A tyrosine on a strand, in a site rich in lysines, marks where this nanobody meets its target, a YdhG-like domain-containing protein from Bacteroidota. All structures and binding effects here are computed, and would need experiments to confirm them.

Target sequence: MELQEIQQKLHLLLKSFVPPLRVRKESHEMFEVCGTKPVMQGKQKVDGFYFASVVPKPKDIRFYFFPIYTHPKQFETLSQAMQKCLKGKSCFHFKKMDDALINELSNMVSLGVQLYRKDNLI

Starting nanobody: EVKLVESGGGLVQPGGSLRLSCAASGFDISHYDMGWYRQTPGKQRDLVADIDDDGETDYGDSVKGRFTISRDNTKNTVYLQMNSLKPEDTAVYYCAADPLSGTPEEYWGQGTQVTVSS

Structure prediction before any mutation:
């Protein structure tokens, strides 16, 4: 699966959860979704709590996924394939993607949405 | 204030060498992917080299084997050693920092000119 196709699949995945998420940025360089309720994020007032971004890079697609950053214990059982993509605490680097990874991402995003609803962020 | 400041650019003859430095302030590079990009007028910025938080590197095809990226987290600085320089390496070189956690806010330096000409 080529990088452009990976980017498109990640865009479609996040869009499938709008609603209850909201698209905050949508361009070739950045696709970003957030919650729908005004809230404090750190010391800054925001109109929706950050959820995820898709950022294309020359050699991979970066998927920033904030629920793993805020609720790390809820994401401790990632597959070995998914763990190899994770850099730092919440940035996944995808150079290739198969149906198993996209299905696992779908489950991860669904859980993230459930956590945000429980926290009243959507 | 977050800053990335490049230095070490200049004029060099073909076959020569330069060492670029990128000093970061206002944040800790140990939690970032660091990279060098270059741009000629009218073109998009191209990846030259990047180095992740574990020290793994990647290079643009045209510079592989000639350029080496490195990082010194204790000095909060990233380097690009440029050997066997060619006229096509002439460009403005930019340092960039990409976060590996939190939100995807990247940082860029203002650039340093490298000119390879006889």
């Amino acid at each position: 699966m080529e990088l452009q196709e990976i980017q498109q699949k990640l865009h479609l995945l996040l869009k499938s959860f709008v609603p209850p998420l909201r698209v905050r940025k949508e361009s070739h360089e950045m696709f970003e979704v957030c919650g729908t309720k005004p809230v404090m994020q750190g010391k800054q007032k925001v109109d929706g709590f950050y959820f995820a971004s898709v950022v294309p890079k020359p050699k991979d697609i970066r998927f920033y996924f904030f629920p793993i950053y805020t609720h790390p214990k809820q994401f401790e059982t990632l597959s070995q394939a998914m763990q190899k993509c994770l850099k730092g605490k919440s940035c996944f680097h995808f150079k290739k993607m198969d149906d198993a990874l996209i299905n696992e991402l779908s489950n991860m995003v669904s859980l993230g949405v459930q956590l945000y609803r429980k926290d009243n962020l959507i | 204030e977050v800053k990335l400041v490049e230095s070490g650019g200049g004029l060099v003859q073909p076959g020569g060498s330069l060492r670029l430095s990128c000093a970061a302030s206002g944040f800790d590079i140990s939690h970032y992917d660091m990279g060098w990009y270059r741009q000629t007028p009218g073109k998009q910025r191209d990846l030259v080299a990047d180095i992740d938080d574990d020290g793994e590197t990647d290079y643009g095809d045209s510079v592989k084997g000639r350029f080496t990226i490195s990082r010194d987290n204790t000095k909060n600085t990233v380097y690009l050693q440029m050997n066997s320089l060619k006229p096509e390496d002439t460009a403005v070189y930019y340092c960039a920092a990409d976060p590996l956690s939190g939100t995807p806010e990247e940082y860029w330096g203002q650039g340093t000119q490298v000119t390879v000409s006889s």

Numbering is sequential along each chain, with no antibody scheme. That tyrosine, target Tyr64, meets Pro99 and Pro104 of the binder's CDR3, while binder Leu100 makes backbone hydrogen bonds with target Lys89, Ser90 and Cys91. Binder aspartates pair with target Lys57, Lys59, Arg62 and Lys87. Each candidate is made from, and compared with, the template: the best binder so far.

## Candidate 1: D58E and G102A

With D58E and G102A, predicted binding is much weaker. In the template, CDR2 Asp58 rests against target Lys59, and the backbone of CDR3 Gly102 hydrogen-bonds to target Ser90. The candidate has no reliable pose, so neither mutation can be singled out.

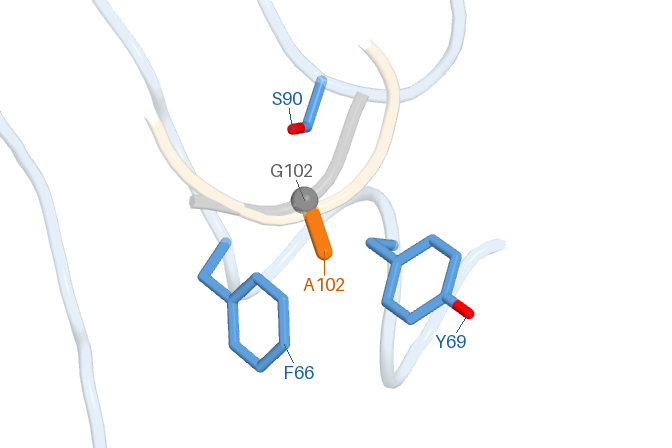
G102A near target Phe66, Tyr69 and Ser90, with the old residue gray, the new one orange and the target's residues blue. In every panel, a dashed line is a polar contact in that particular model; the text follows the consensus of the predictions, so the two can differ.

## Candidate 2: D33T and Y59V

The D33T and Y59V candidate is expected to be a weaker binder. CDR1 Asp33 forms a salt bridge with target Arg62, while CDR2 Tyr59 only grazes target Lys59. Threonine cannot keep that charge pair, but the new pose is too uncertain to establish a cause.

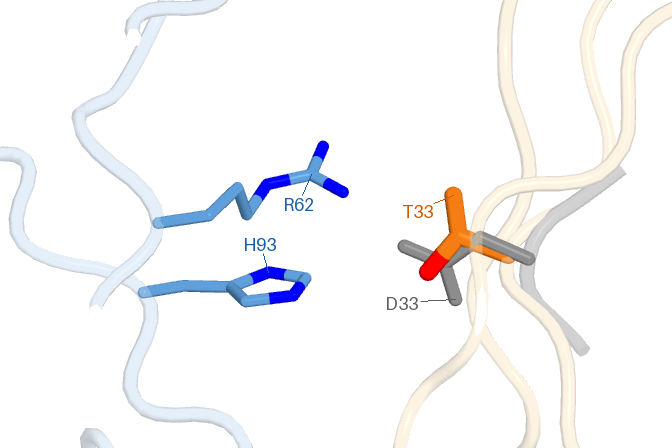
D33T beside target Arg62 and His93.

## Candidate 3: Y59A and S101R

Combining Y59A with S101R weakens predicted binding. CDR3 Ser101 lies against target Tyr69 and Lys89 and hydrogen-bonds to the Lys89 backbone. Arginine might be unwelcome beside a lysine, though with binder Tyr59 also trimmed and no dependable pose, that remains a guess.

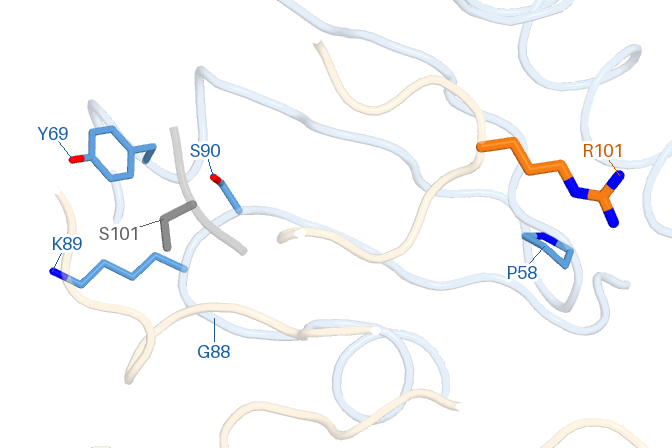
S101R laid onto the template's pose, near target Tyr69, Gly88, Lys89 and Ser90.

## Candidate 4: T103E

With T103E, the nanobody is predicted to bind more tightly. CDR3 Thr103 simply leans on target Tyr50. Glutamate keeps that contact and adds a salt bridge to target Arg24 and a hydrogen bond to target Gln41, which plausibly outweigh its approach to the target's negative Glu32. Binder Pro104 also gains contact with target Ser53 and Val55, while binder Ser101 stops packing against Lys89. T103E enters the template.

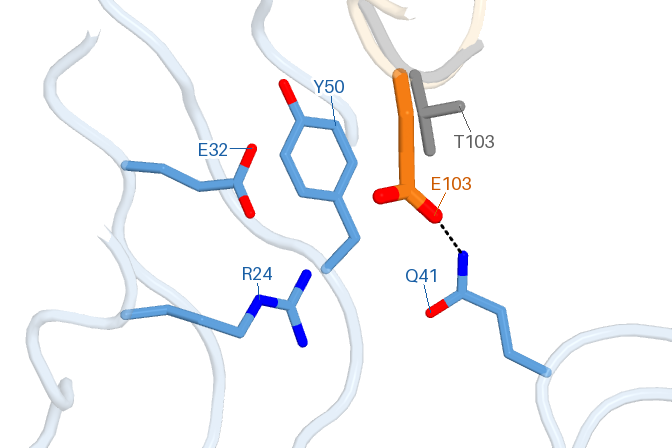
T103E among target Arg24, Glu32, Gln41 and Tyr50.

## Candidate 5: L100T and S101R

Predicted binding is much weaker with L100T and S101R. Both binder positions normally hydrogen-bond to the target backbone around Lys89, and Leu100 also rests on target Lys87. A beta-branched threonine or a bulky, positive arginine could disturb this pairing, but no trustworthy pose shows what happens.

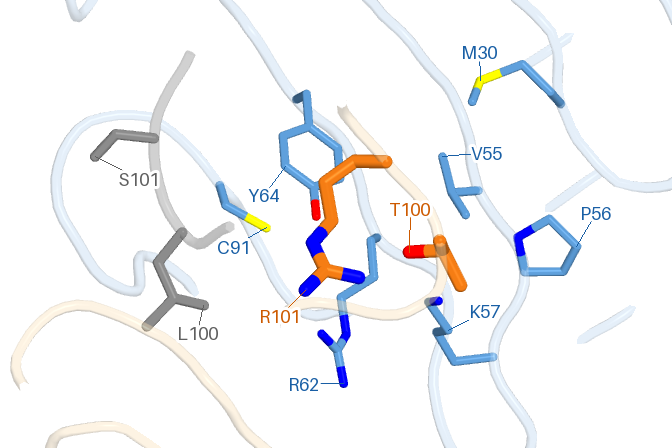
L100T and S101R laid onto the template's pose, with target Lys57, Arg62, Tyr64 and Cys91.

## Candidate 6: D33V and P99S

Together, D33V and P99S are expected to make a much stronger binder. Binder Val33 packs against target Arg62 in place of the old salt bridge, and Ser99 keeps proline's backbone hydrogen bond to target Tyr64.

The gains appear in CDR2: Asp50 now pairs with target Arg62, Asp53 bonds to the backbone of target Gly88, and Asp54 pairs with target Lys87. Removing a rigid proline or one of several nearby acids may let the loops settle better. Both mutations are carried forward, with their separate contributions unknown.

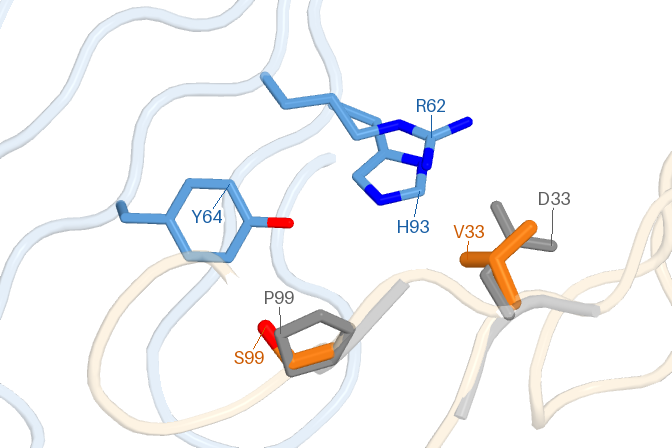
D33V and P99S with target Arg62, Tyr64 and His93.

## Candidate 7: G102L

G102L makes predicted binding much weaker. Leucine reaches Phe66 and Tyr69 on a target helix and keeps the bond to target Ser90. However, binder Leu100 loses its backbone bonds to target Lys89 and Ser90, and binder Val33 leaves Arg62. Making room for the side chain seems to pull CDR3 out of position.

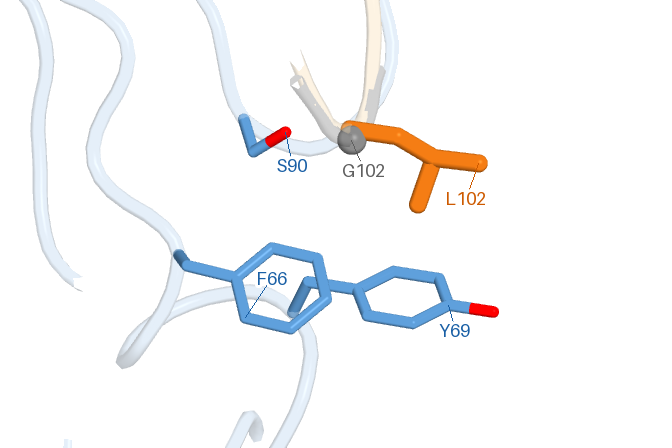
G102L beside target Phe66, Tyr69 and Ser90.

## Candidate 8: S99N

S99N leaves predicted binding about the same. Both residues hydrogen-bond to target Tyr64 through their backbone, which probably explains why another small polar side chain serves equally well. The template keeps serine.

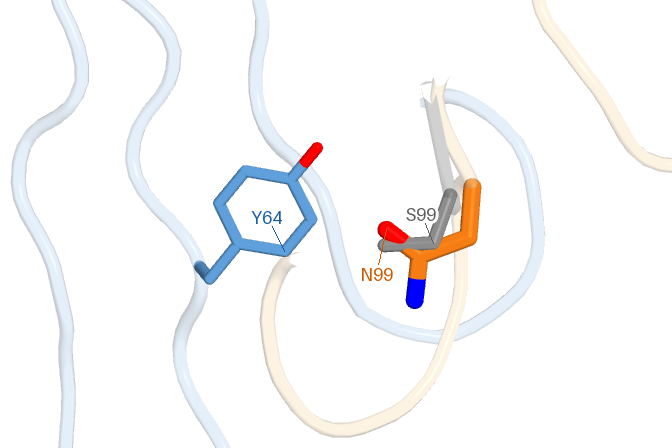
S99N next to target Tyr64.

## Candidate 9: Y59N

Predicted binding is essentially unchanged by Y59N. Tyrosine and asparagine each just brush target Lys59, so the aromatic ring appears to contribute little to this interface. The mutation is not kept.

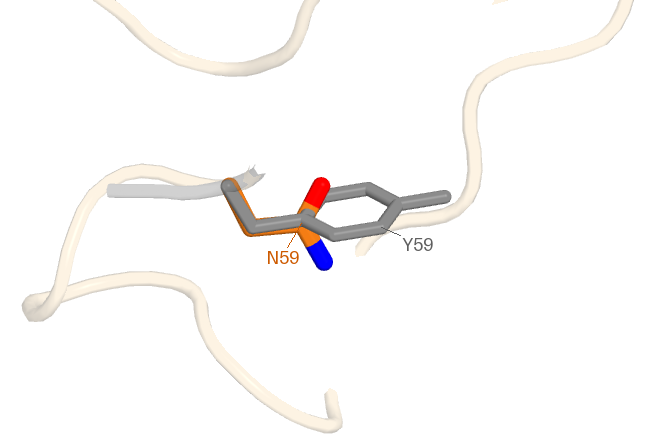
Y59N, with no target residue close enough to be drawn.

## Candidate 10: D52G and L100F

The candidate carrying D52G and L100F is predicted to bind much more weakly. Glycine gives up a CDR2 salt bridge to target Lys87. Binder Phe100 touches target Lys87 and Gly88, but lacks leucine's packing against target Cys91 and His93 and its backbone bonds to Lys89 and Ser90. Either mutation could account for the decline.

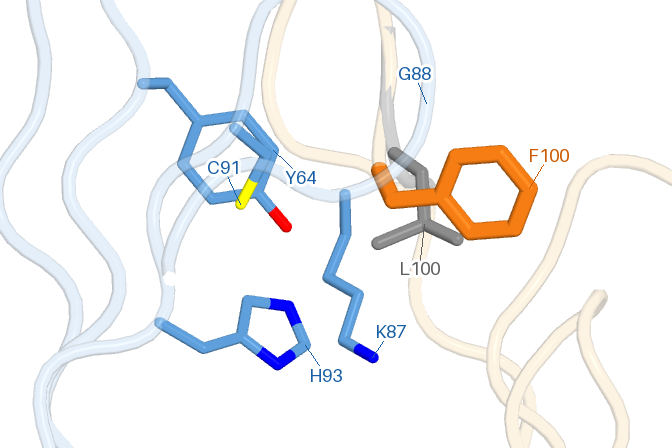
L100F among target Tyr64, Lys87, Gly88, Cys91 and His93.

## Candidate 11: G102I

G102I is expected to give a much weaker binder. Like leucine, isoleucine contacts target Phe66 and Tyr69, but its backbone bond to target Ser90 disappears. Binder Asp53, Asp54 and Leu100 also lose bonds to target Gly88, Lys87 and Lys89, respectively. Extra hydrophobic contact again seems a poor trade for the hold on that loop.

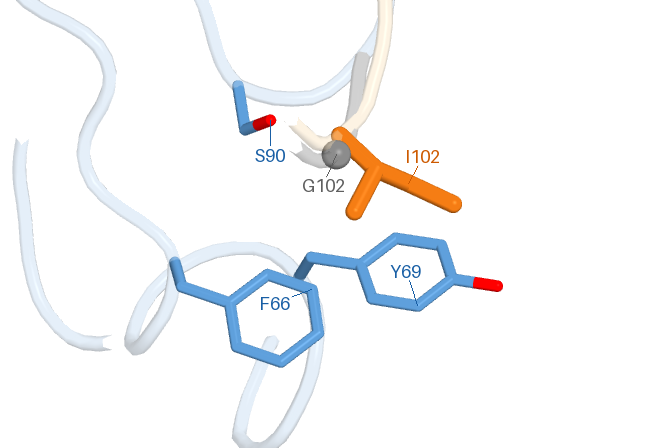
G102I beside target Phe66, Tyr69 and Ser90.

## Candidate 12: E56D and S99P

With E56D and S99P, predicted binding is much weaker. CDR2 Asp56 still pairs with target Lys87, and the restored proline still bonds to target Tyr64. The losses lie elsewhere: binder Val33 leaves target Arg62, Asp53 releases target Gly88, and Leu100 stops packing against target Cys91. Proline's rigidity would fit with candidate 6, but the shorter acid may also matter.

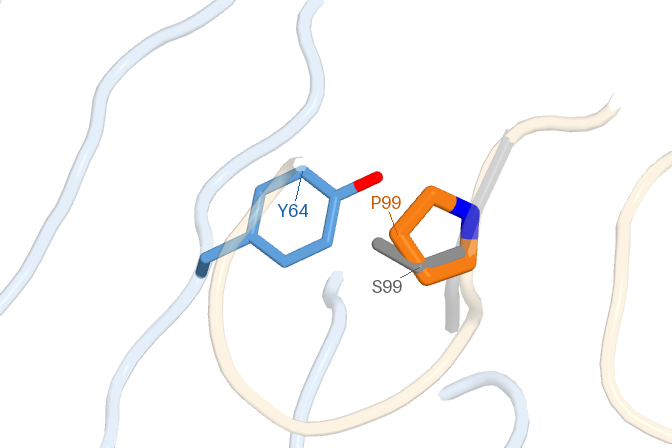
S99P next to target Tyr64.

## Candidate 13: L100F

With L100F alone, the nanobody is predicted to bind much more weakly. The ring again lies against target Lys87 and Gly88, forfeiting packing on Cys91 and His93 and backbone bonds to Lys89 and Ser90. Binder Asp98 also loses its salt bridge to target Arg62. Phenylalanine is therefore costly even without D52G, probably because it cannot fit where leucine sits.

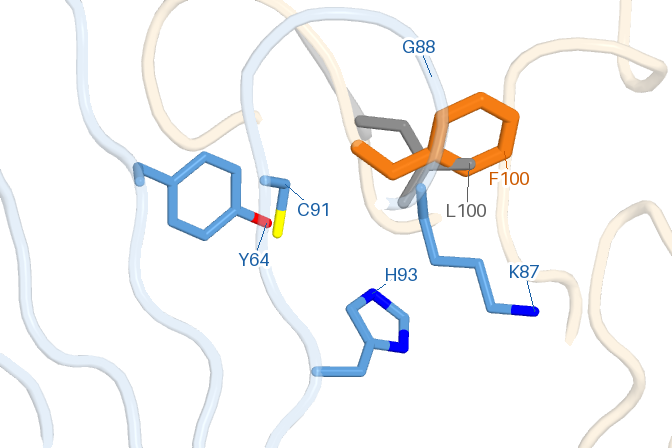
L100F with target Tyr64, Lys87, Gly88, Cys91 and His93.

## Candidate 14: L100W and G102N

Pairing L100W with G102N yields much weaker predicted binding. Both mutations enlarge binder residues whose backbones bond to target Ser90. Crowding would be consistent with earlier candidates, but this one cannot be placed reliably enough to read its contacts.

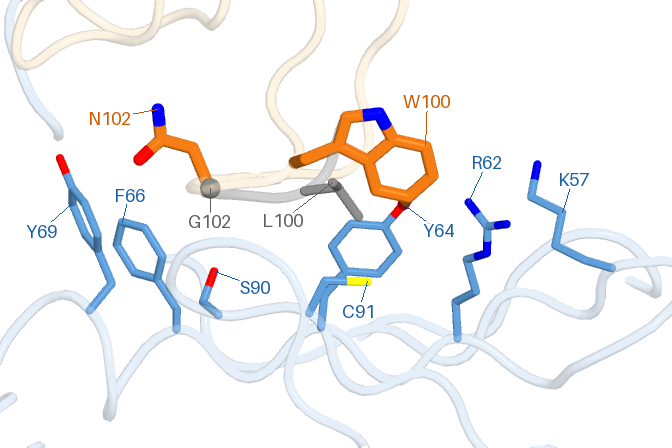
L100W and G102N with target Tyr64, Phe66, Tyr69, Ser90 and Cys91.

## Candidate 15: D54I and S99N

The D54I and S99N candidate is predicted to bind about as tightly as the template. Binder Ile54 only skims target Lys87, where aspartate forms a salt bridge, and Asn99 keeps the bond to target Tyr64. The bridge looks dispensable, perhaps because binder Asp52 and Glu56 engage the same lysine. Neither mutation is kept.

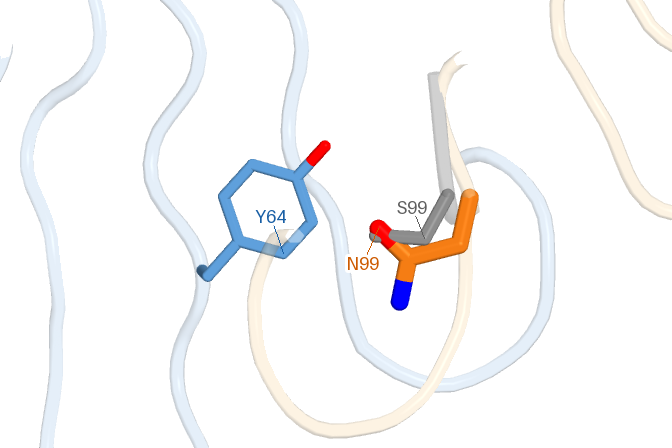
S99N beside target Tyr64.

## Candidate 16: S101D and E105R

Predicted binding is stronger with S101D and E105R. Binder Asp101 gives up serine's contact with target Tyr69 but still touches Lys89 and bonds to its backbone, placing an acid by a positive loop. CDR3 position 105 has no persistent target contact before or after.

Binder Leu100 gains a hydrogen bond to target Ser90. Binder Glu103 loses both its bridge to target Arg24 and its unfavorable closeness to Glu32, and Pro104 leaves target Val55. The credit cannot be divided, and both mutations join the template.

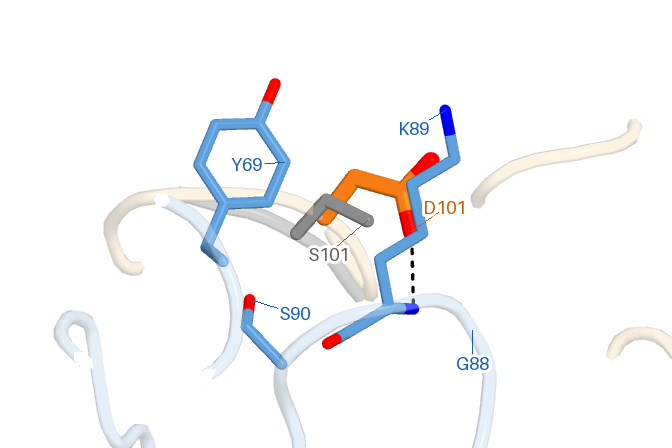
S101D near target Tyr69, Gly88, Lys89 and Ser90.

## Candidate 17: D101E

D101E is expected to produce a weaker binder. Glutamate still touches target Lys89 but loses the hydrogen bond to its backbone, and binder Leu100 loses its added bond to target Ser90. Since the charge is the same, the extra methylene probably puts the side chain out of position.

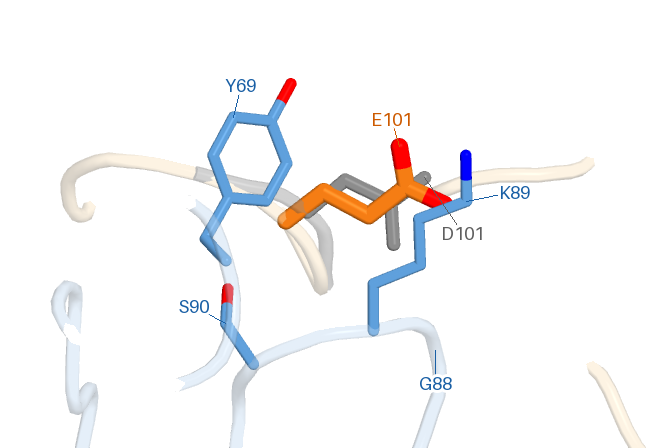
D101E near target Tyr69, Gly88, Lys89 and Ser90.

## Candidate 18: D52L and D101L

D52L with D101L makes predicted binding much weaker. Binder Leu52 touches target Lys87 without a salt bridge, and Leu101 touches target Tyr69 and Lys89 without the hydrogen bond. Binder Asp54 also loses its bridge to Lys87, while Asp58 replaces Asp61 as the partner of target Lys59. Nonpolar packing seems an inadequate substitute here, though the two effects are not separated.

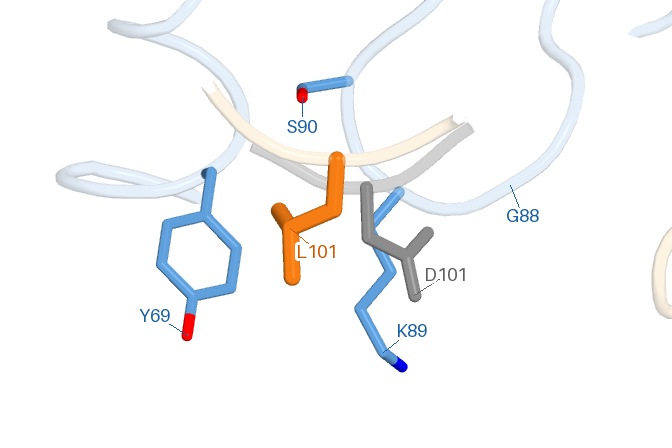
D101L near target Tyr69, Gly88, Lys89 and Ser90.

## Candidate 19: D54Q

D54Q makes no appreciable difference to predicted binding. Glutamine replaces the salt bridge to target Lys87 with a hydrogen bond. As with isoleucine, this binder position seems able to do without its charge. The template keeps aspartate.

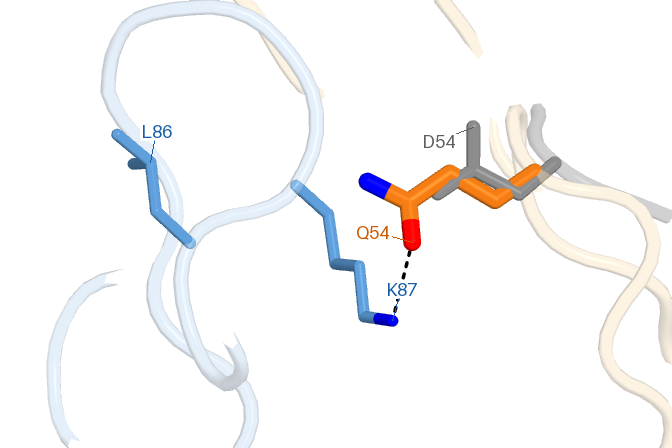
D54Q beside target Leu86 and Lys87.

## What this target wants

The best design is candidate 16, carrying D33V, P99S, S101D, T103E and E105R. It is predicted to bind much more tightly than the starting nanobody, and its interface is modelled with confidence.

Final sequence: EVKLVESGGGLVQPGGSLRLSCAASGFDISHYVMGWYRQTPGKQRDLVADIDDDGETDYGDSVKGRFTISRDNTKNTVYLQMNSLKPEDTAVYYCAADSLDGEPREYWGQGTQVTVSS

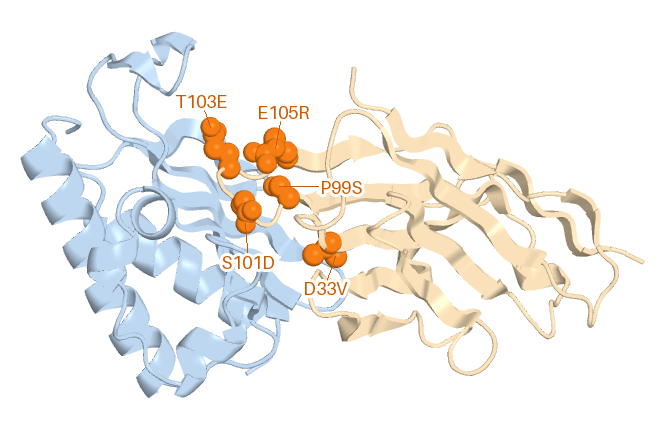
The whole final complex, with the target pale blue, the binder pale orange and side chains that differ from the start as orange spheres.

Above all, the predictions favor a CDR3 that lies closely along target Lys89, Ser90 and Cys91. That means leucine at binder position 100, a short hydrogen-bonding residue such as aspartate at 101, and glycine at 102. Serine or asparagine suits position 99 beside target Tyr64. Glutamate at 103 reaches target Gln41 and Tyr50, while binder Pro104 covers target Met30, Tyr50 and Tyr64.

The favored designs also meet the target's positive charges with acids: binder Asp50 and Asp98 at Arg62, Asp98 at Lys57, and a CDR2 cluster including Asp52 and Glu56 at Lys87. Binder positions 54 and 59 tolerate some change.

The predictions argue against aromatic residues at binder position 100, bulky ones at 102 and a longer acid at 101. Proline at 99 and removal of Asp52 are also suspect, though each is changed only alongside another mutation. Added hydrophobic contact is not favored when it costs hydrogen bonds to the target's loop.